# Mutating a minibinder against the GspE N-terminal domain

The target is a type II secretion system protein GspE N-terminal domain-containing protein from Chromatiaceae.

Target sequence: MRIEATDSLDFPVFFGRFLVLSGLLTDDDIAEASALQKDLAATAFFILIERRLLSVEDMARALAYQREHLTRFPDALSALKILPPARIADAMRLAQSNRIRLGEILVLQGKITRKELEDALRRHRAHQGSLGLEKPMGIE

Starting binder: DEARRRLEAIVQRSINIFKNAMRQNGIDYEKYFGNLDELEISEPGAFVRRAQELLAEKAREAAAQ

Modelled complex:
């Protein structure tokens, strides 16, 4: 039964969850795309080494810290005092410009069409807006 | 098929960026990974794990100095 179950929700949901609740995709579909997104996002930080914004040694320290303390990468850079805050922001901007969004990965994996993605993004934004939110959660 | 080829191109670009970064730093990644030119296009997670293992090794070497 494909039901607009998200129309009955009165709280915000992340975009991946929204797709599952909308009946477009399964939890396994989202898990597979999210795993690939995470793997590709990790490789994007090698751009920081190639562009000489971080040394190999400092990247390795930050990644090890991130795993040990379960923190986000920019928080690891800050905690280890590898870069000042402005330089961290520059590095994250560069890395994020290379990031592939979950929706794009889903299209590239053939799980939805581009049109289905665009429609789902509009419906998700409308759902969040009906709850007073301006930005969809989990689209990053 | 077009979508699959594009995804494979994205993965290959990530591998090339890693190779360039390692060469810039004089790191002989081929002794650790073998030939990356054909490695892991279909398995990007395995490439990521092995690349992270190499970085962890370099971090341990740097700490010992």
């Amino acid at each position: 039964m494909r039901i607009e179950a998200t129309d009955s929700l009165d709280f915000p949901v992340f975009f991946g969850r929204f797709l599952v609740l909308s009946g477009l995709l399964t939890d396994d579909d989202i898990a597979e795309a999210s795993a690939l997104q995470k793997d590709l996002a990790a490789t994007a930080f090698f751009i920081l080494i190639e562009r000489r914004l971080l040394s190999v040694e400092d990247m390795a320290r930050a990644l090890a810290y991130q795993r040990e303390h379960l923190t986000r990468f920019p928080d690891a850079l800050s905690a280890l005092k590898i870069l000042p805050p402005a330089r961290i922001a520059d590095a994250m901007r560069l890395a994020q410009s290379n990031r592939i969004r979950l929706g794009e990965i889903l299209v590239l994996q053939g799980k939805i069409t581009r049109k289905e993605l665009e429609d789902a993004l509009r419906r998700h934004r409308a759902h969040q807006g009906s709850l007073g939110l301006e930005k969809p959660m989990g689209i990053e | 098929d077009e979508a699959r080829r594009r995804l494979e191109a994205i993965v290959q670009r990530s591998i090339n960026i890693f190779k360039n970064a390692m060469r810039q730093n004089g790191i002989d990644y081929e002794k650790y990974f073998g030939n990356l030119d054909e490695l892991e296009i279909s398995e990007p997670g395995a490439f990521v794990r092995r690349a992270q293992e190499l970085l962890a090794e370099k971090a341990r070497e740097a700490a010992a100095q």

All structures and outcomes here are computed predictions, untested by experiment.

## Binder helices 1 and 3

A51I enlarges an alanine in helix 3, whose contacts are unknown because the starting binder has no reliable placement on the target. Is this predicted to mature affinity?

Result: No, predicted affinity erodes. The variant is also unplaced, so contacts offer no explanation.

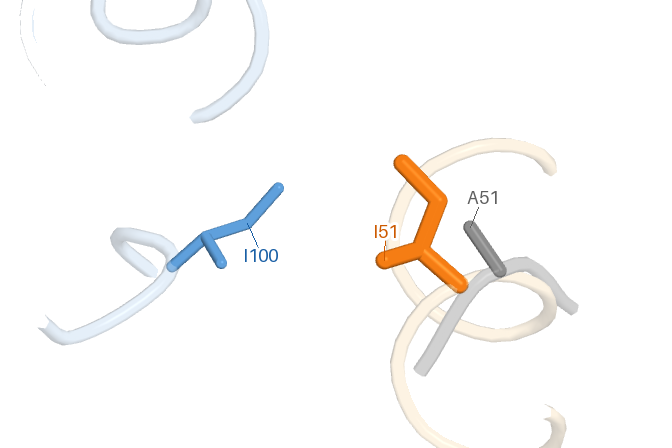
A51I near target I100, with the old binder overlaid on the new pose (old side chain gray, new orange, target residues blue). Here and below, any dashes link polar atoms that lie close in one sampled model; some don't hold up in repeat predictions, and the text doesn't count them.

Q24D adds a negative charge to helix 1 and V48K a positive one to helix 3; neither original residue has known partners. Which is modelled to bind more tightly, variant or incumbent?

Result: The incumbent. The position remains uncertain, and the mutations' effects cannot be separated.

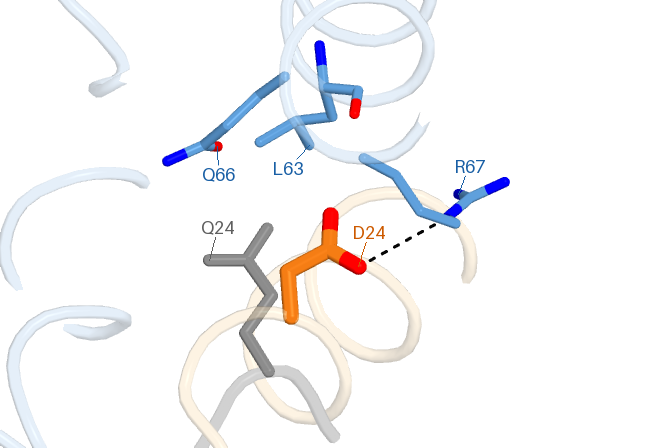
Q24D with target L63, Q66 and R67, the old binder overlaid on the new pose.

F18L swaps an aromatic ring in helix 1, also without known partners, for a smaller branched chain. Does the binder attach better?

Result: No, it is predicted to attach less well. No dependable interface emerges to show why.

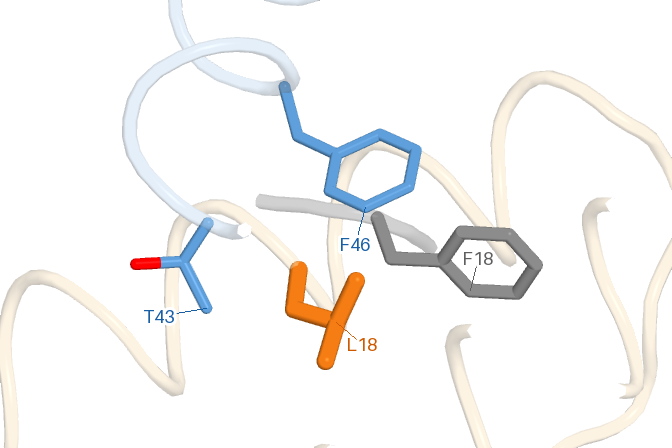
F18L with target T43 and F46.

A21R in helix 1 and L55Y in helix 3 put larger, more polar side chains at positions with no established contacts. Do they cost any binding?

Result: Yes, predicted binding falls. The variant stays unplaced, and the starting binder remains the incumbent.

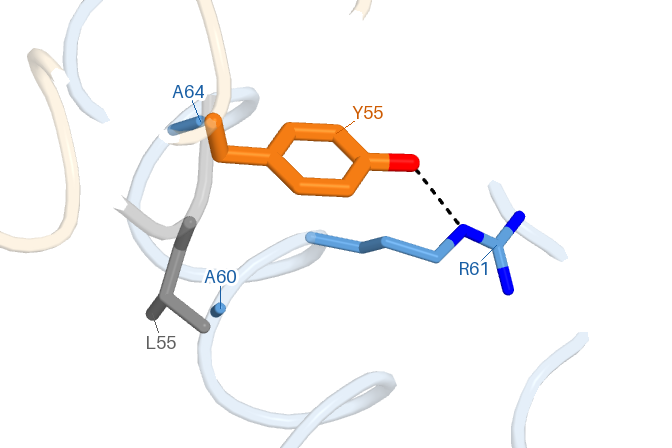
L55Y with target A60, R61 and A64, the old binder overlaid on the new pose.

## Binder helix 3

P44F replaces a proline of unknown contacts early in helix 3. Should we expect a boost in binding?

Result: Yes, a large boost is predicted, and P44F is carried forward. The binder now has a defined position, with F44 lying against target L36, D39, L40 and T43. The ring probably anchors it by covering the leucines' nonpolar surface.

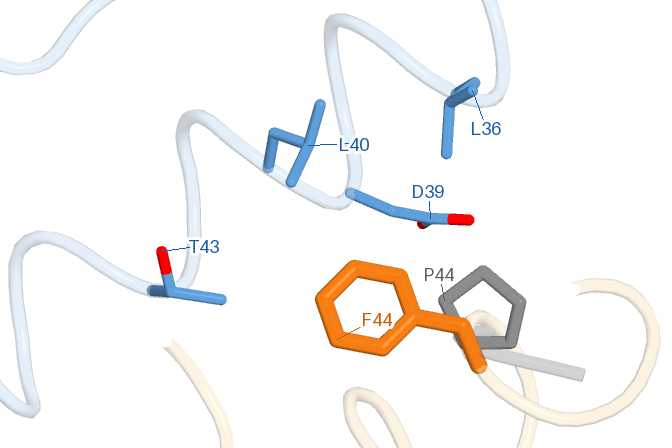
P44F with target L36, D39, L40 and T43.

Q52F replaces a helix 3 glutamine that only grazes target A42. What does it do to affinity?

Result: It raises predicted affinity and is kept. F52 meets target A42, F45 and L63, a hydrophobic patch that likely suits a ring better than a polar amide. Binder V48 also reaches target A42, and binder S14 gains a hydrogen bond to target T43.

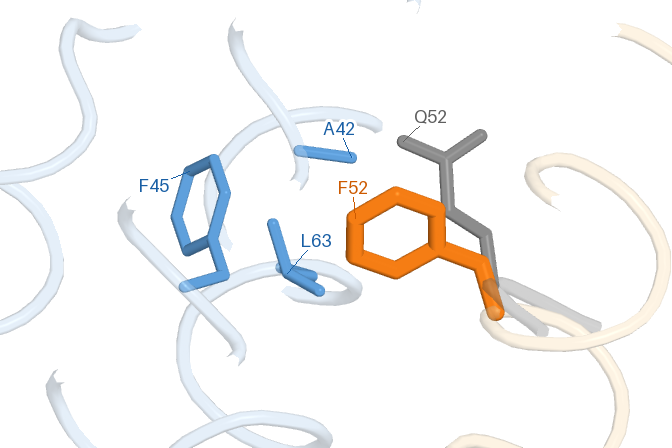
Q52F with target A42, F45 and L63.

## Binder helix 1

S14K replaces the serine bonded to target T43, while A21V enlarges an alanine touching target I49 and E50. Would this pair count as affinity-maturing?

Result: Yes, predicted affinity improves, and both mutations join the incumbent. K14 still touches target T43 but hydrogen-bonds to target N98, which binder R13 releases. V21 adds target F46 to its partners, as does binder F52. Lysine's reach or valine's extra nonpolar surface could be responsible; neither is tested alone.

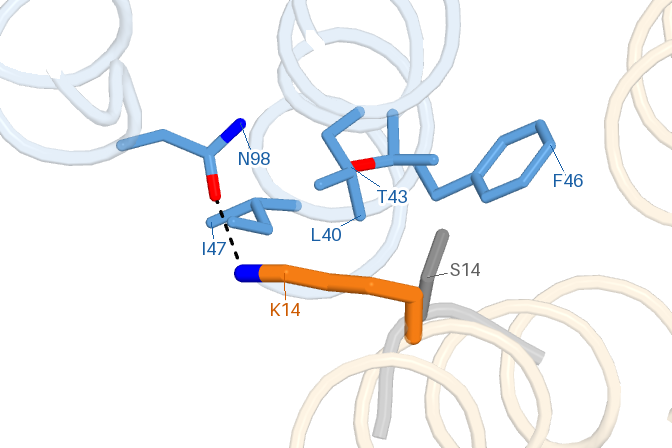
S14K with target L40, T43, F46, I47 and N98.

R4Y replaces an arginine that brushes target L108, and L7A shortens a leucine resting on target L36 and L108. Is the variant or the incumbent expected to bind more tightly?

Result: The incumbent, by a wide margin. Y4 touches target V107 and L108, while A7 meets I100, E104 and L108 but leaves L36. Binder A3 and R6 both lose target L108. This end of the helix seems to shift, though either mutation could be the cause.

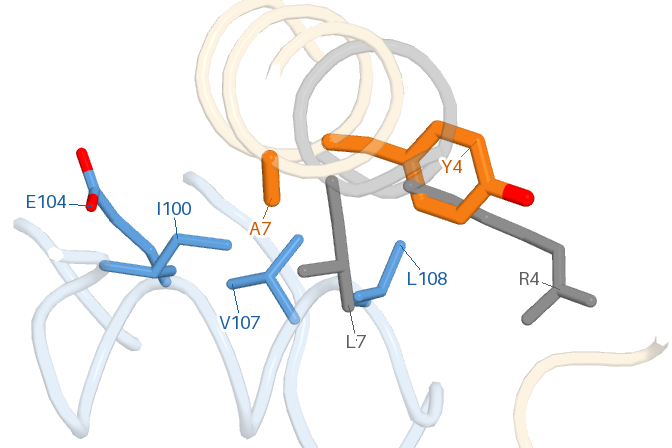
L7A and R4Y with target I100, E104, V107 and L108, the old binder overlaid on the new pose.

## Around target F46

F52I removes the helix 3 ring that now touches target A42, F45, F46, M59 and L63. Does the binder attach better afterwards?

Result: No, it is predicted to attach about as before, and F52 stays. I52 retains only target F45 and M59, while binder R49 gains a salt bridge to target D39. With glutamine poorer and isoleucine comparable, hydrophobicity seems to matter more here than aromaticity.

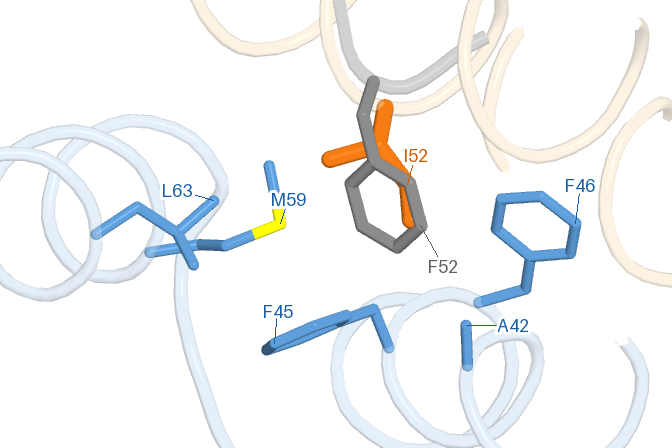
F52I with target A42, F45, F46, M59 and L63.

F18P puts proline in helix 1 where phenylalanine leans on target F46. Is there a cost in binding?

Result: Yes, the model predicts a loss. P18 touches target T43 and F46, but binder I10, K14 and I17 lose target I100, T43 and E50, respectively. Proline may distort the helix, and the earlier decline with leucine hints that the ring itself also matters.

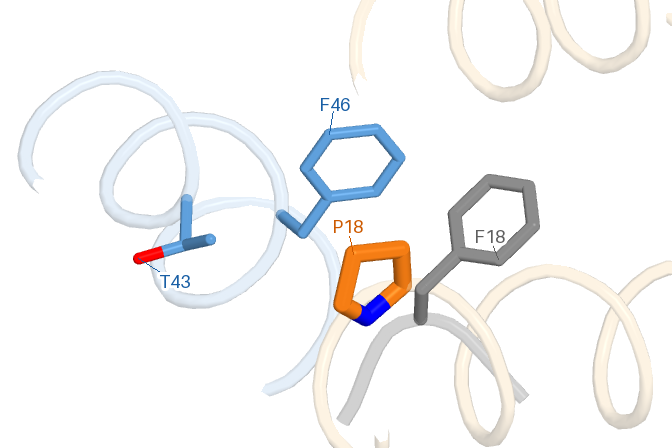
F18P with target T43 and F46.

I17V trims a helix 1 side chain lying against target F46, I47 and E50. Is a boost in binding likely?

Result: No, expect essentially no change; I17 stays. Valine reaches the same partners, so isoleucine's extra carbon appears dispensable.

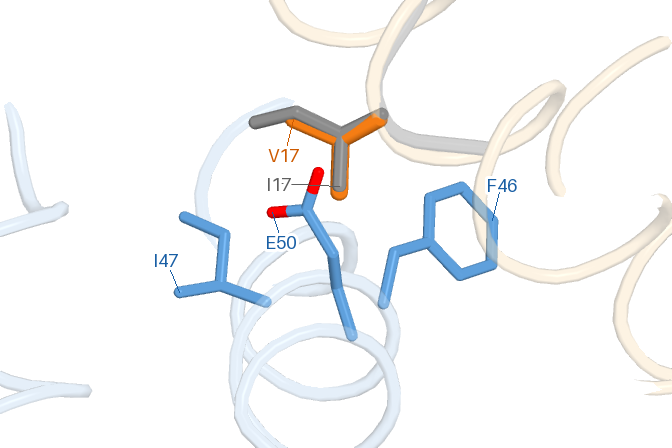
I17V with target F46, I47 and E50.

F47L replaces a helix 3 ring that touches target F46. What happens to affinity?

Result: Predicted affinity is reduced. L47 makes no lasting contact with the target, although binder R49 pairs with target D39. Leucine probably lacks the reach and flat face needed to engage the target's ring.

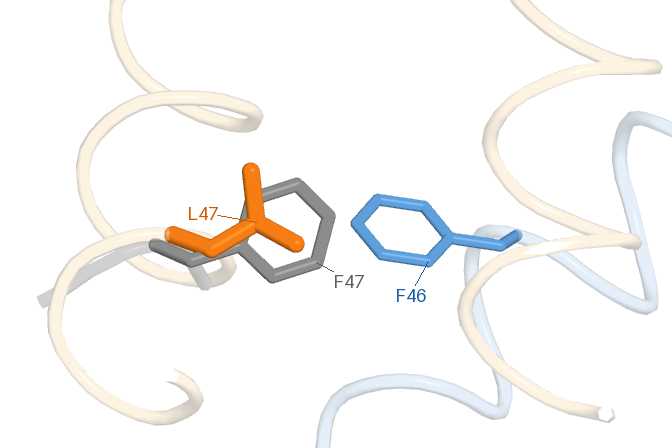
F47L with target F46.

F47D exchanges that same binder ring, beside target F46, for a short acidic side chain. Does this mature affinity?

Result: No, predicted affinity erodes sharply, and the binder can no longer be placed reliably. Aspartate presumably both forfeits the aromatic contact and brings a charge into nonpolar surroundings, which would explain a larger drop than with leucine.

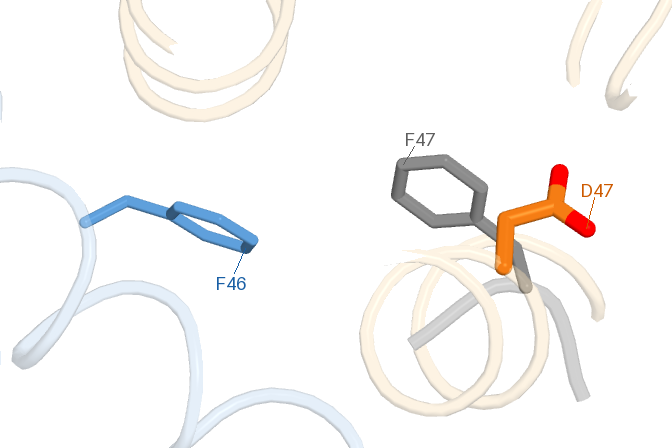
F47D with target F46.

## Near target L36, D39, F46 and L108

A3L enlarges a helix 1 alanine touching target L108, and F44N replaces the helix 3 ring against target D39, L40 and T43. Which has the tighter predicted binding, variant or incumbent?

Result: The incumbent, by far. The variant has no trustworthy position on the target. Losing F44 is the natural suspect, since introducing it first settled the complex, but A3L may contribute.

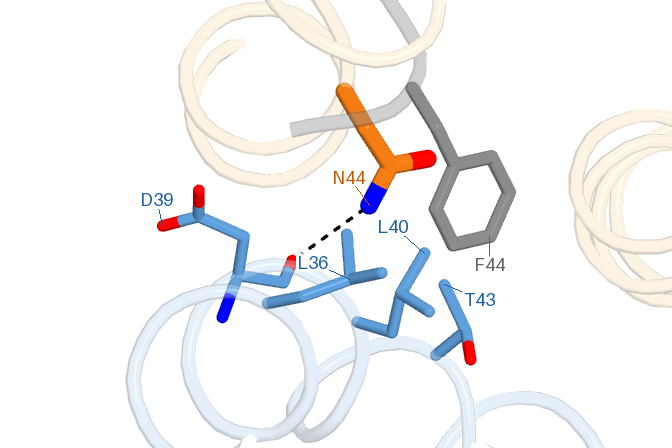
F44N with target L36, D39, L40 and T43.

A51Y puts a bulky ring in helix 3 where alanine meets target F46. Does attachment improve?

Result: No, modelled attachment is much weaker. Y51 still touches target F46, but binder F47 loses that contact, Q24 leaves target E50, and K14 loses its hydrogen bond to target N98. Tyrosine probably crowds a tight space. Isoleucine's earlier decline fits this reading, though it came without a reliable structure.

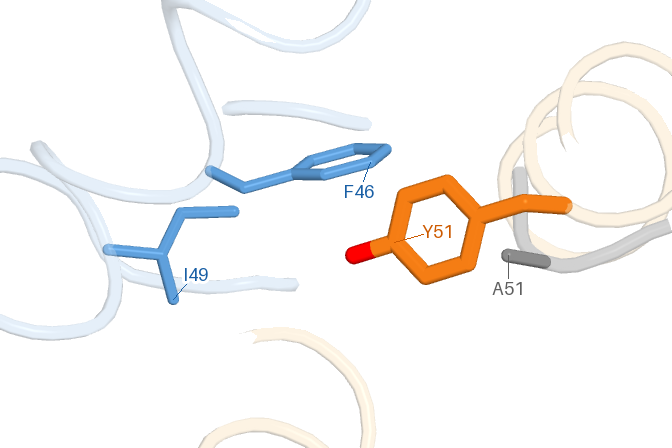
A51Y with target F46 and I49.

G45M adds a long side chain to a helix 3 glycine that just skims target D39. Does it cost binding?

Result: Yes, a great deal in the prediction. M45 reaches target A35 and D39, while neighbouring binder F44 loses target T43. Glycine may allow a close approach that seats F44, and methionine may obstruct it.

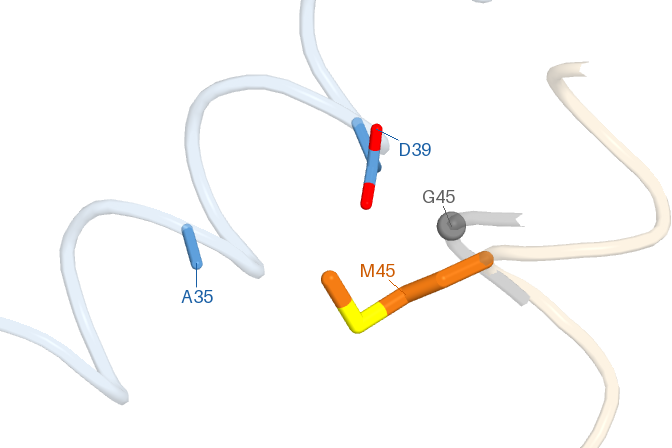
G45M with target A35 and D39.

L7Y replaces the helix 1 leucine that contacts target L36 and L108. Should we expect stronger binding?

Result: No, expect a decline. Y7 keeps the same partners, but binder F44 loses target D39 and binder F47 loses target F46. The larger ring may nudge the binder out of position. Together with the alanine-containing variant, this suggests that a medium-sized side chain fits best.

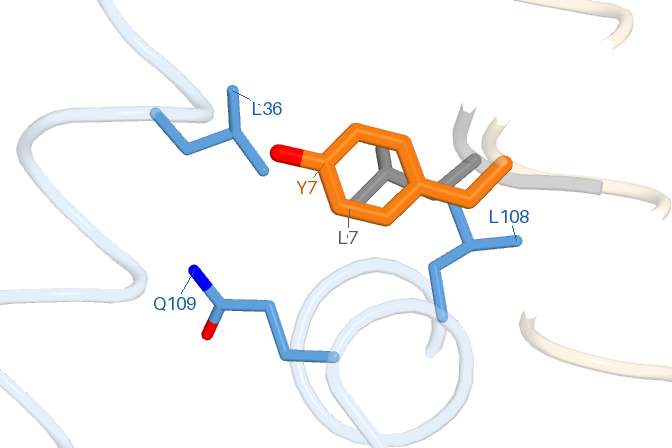
L7Y with target L36, L108 and Q109.

## What this target wants from a binder

The best design carries P44F, Q52F, S14K and A21V. It has a confidently modelled interface and is predicted to bind far better than the starting binder.

Final binder: DEARRRLEAIVQRKINIFKNVMRQNGIDYEKYFGNLDELEISEFGAFVRRAFELLAEKAREAAAQ

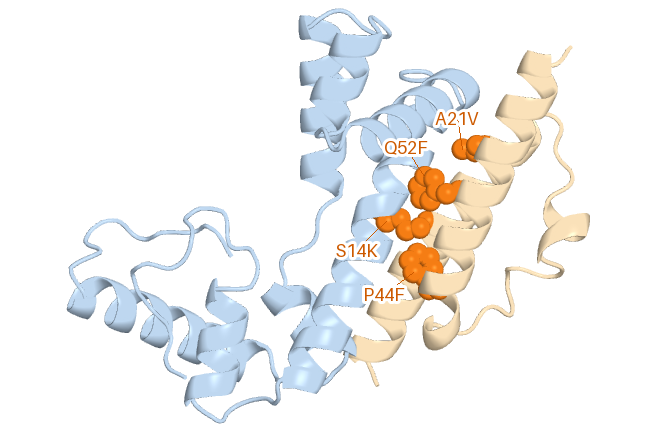
The final complex, with the target pale blue, the binder pale orange and side chains that differ from the start as orange spheres.

The predictions favor a largely hydrophobic face built from binder helices 1 and 3. Position 44 wants phenylalanine against target D39, L40 and T43, with glycine beside it at 45. Position 52 wants a sizeable nonpolar side chain, phenylalanine or isoleucine, against target F45 and M59.

Target F46 is the hub. Around it, the predictions favor binder rings at 18 and 47, a small alanine at 51, and isoleucine or valine at 17, with V21 and L55 completing the cluster. Near target L108, they favor leucine at binder position 7, flanked by A3 and I10.

Polar contacts supplement this face: binder K14 with target N98, binder R6 with target E104, and binder N20 and Q24 with target E50. None is tested in isolation, and K14's apparent benefit cannot be separated from V21's.

The predictions argue against bulk at 45 or 51, tyrosine at 7, proline at 18, and smaller or charged replacements at 47. They also caution against chasing individual contacts: the salt bridge from binder R49 to target D39 appears in several variants, none of which beats the incumbent.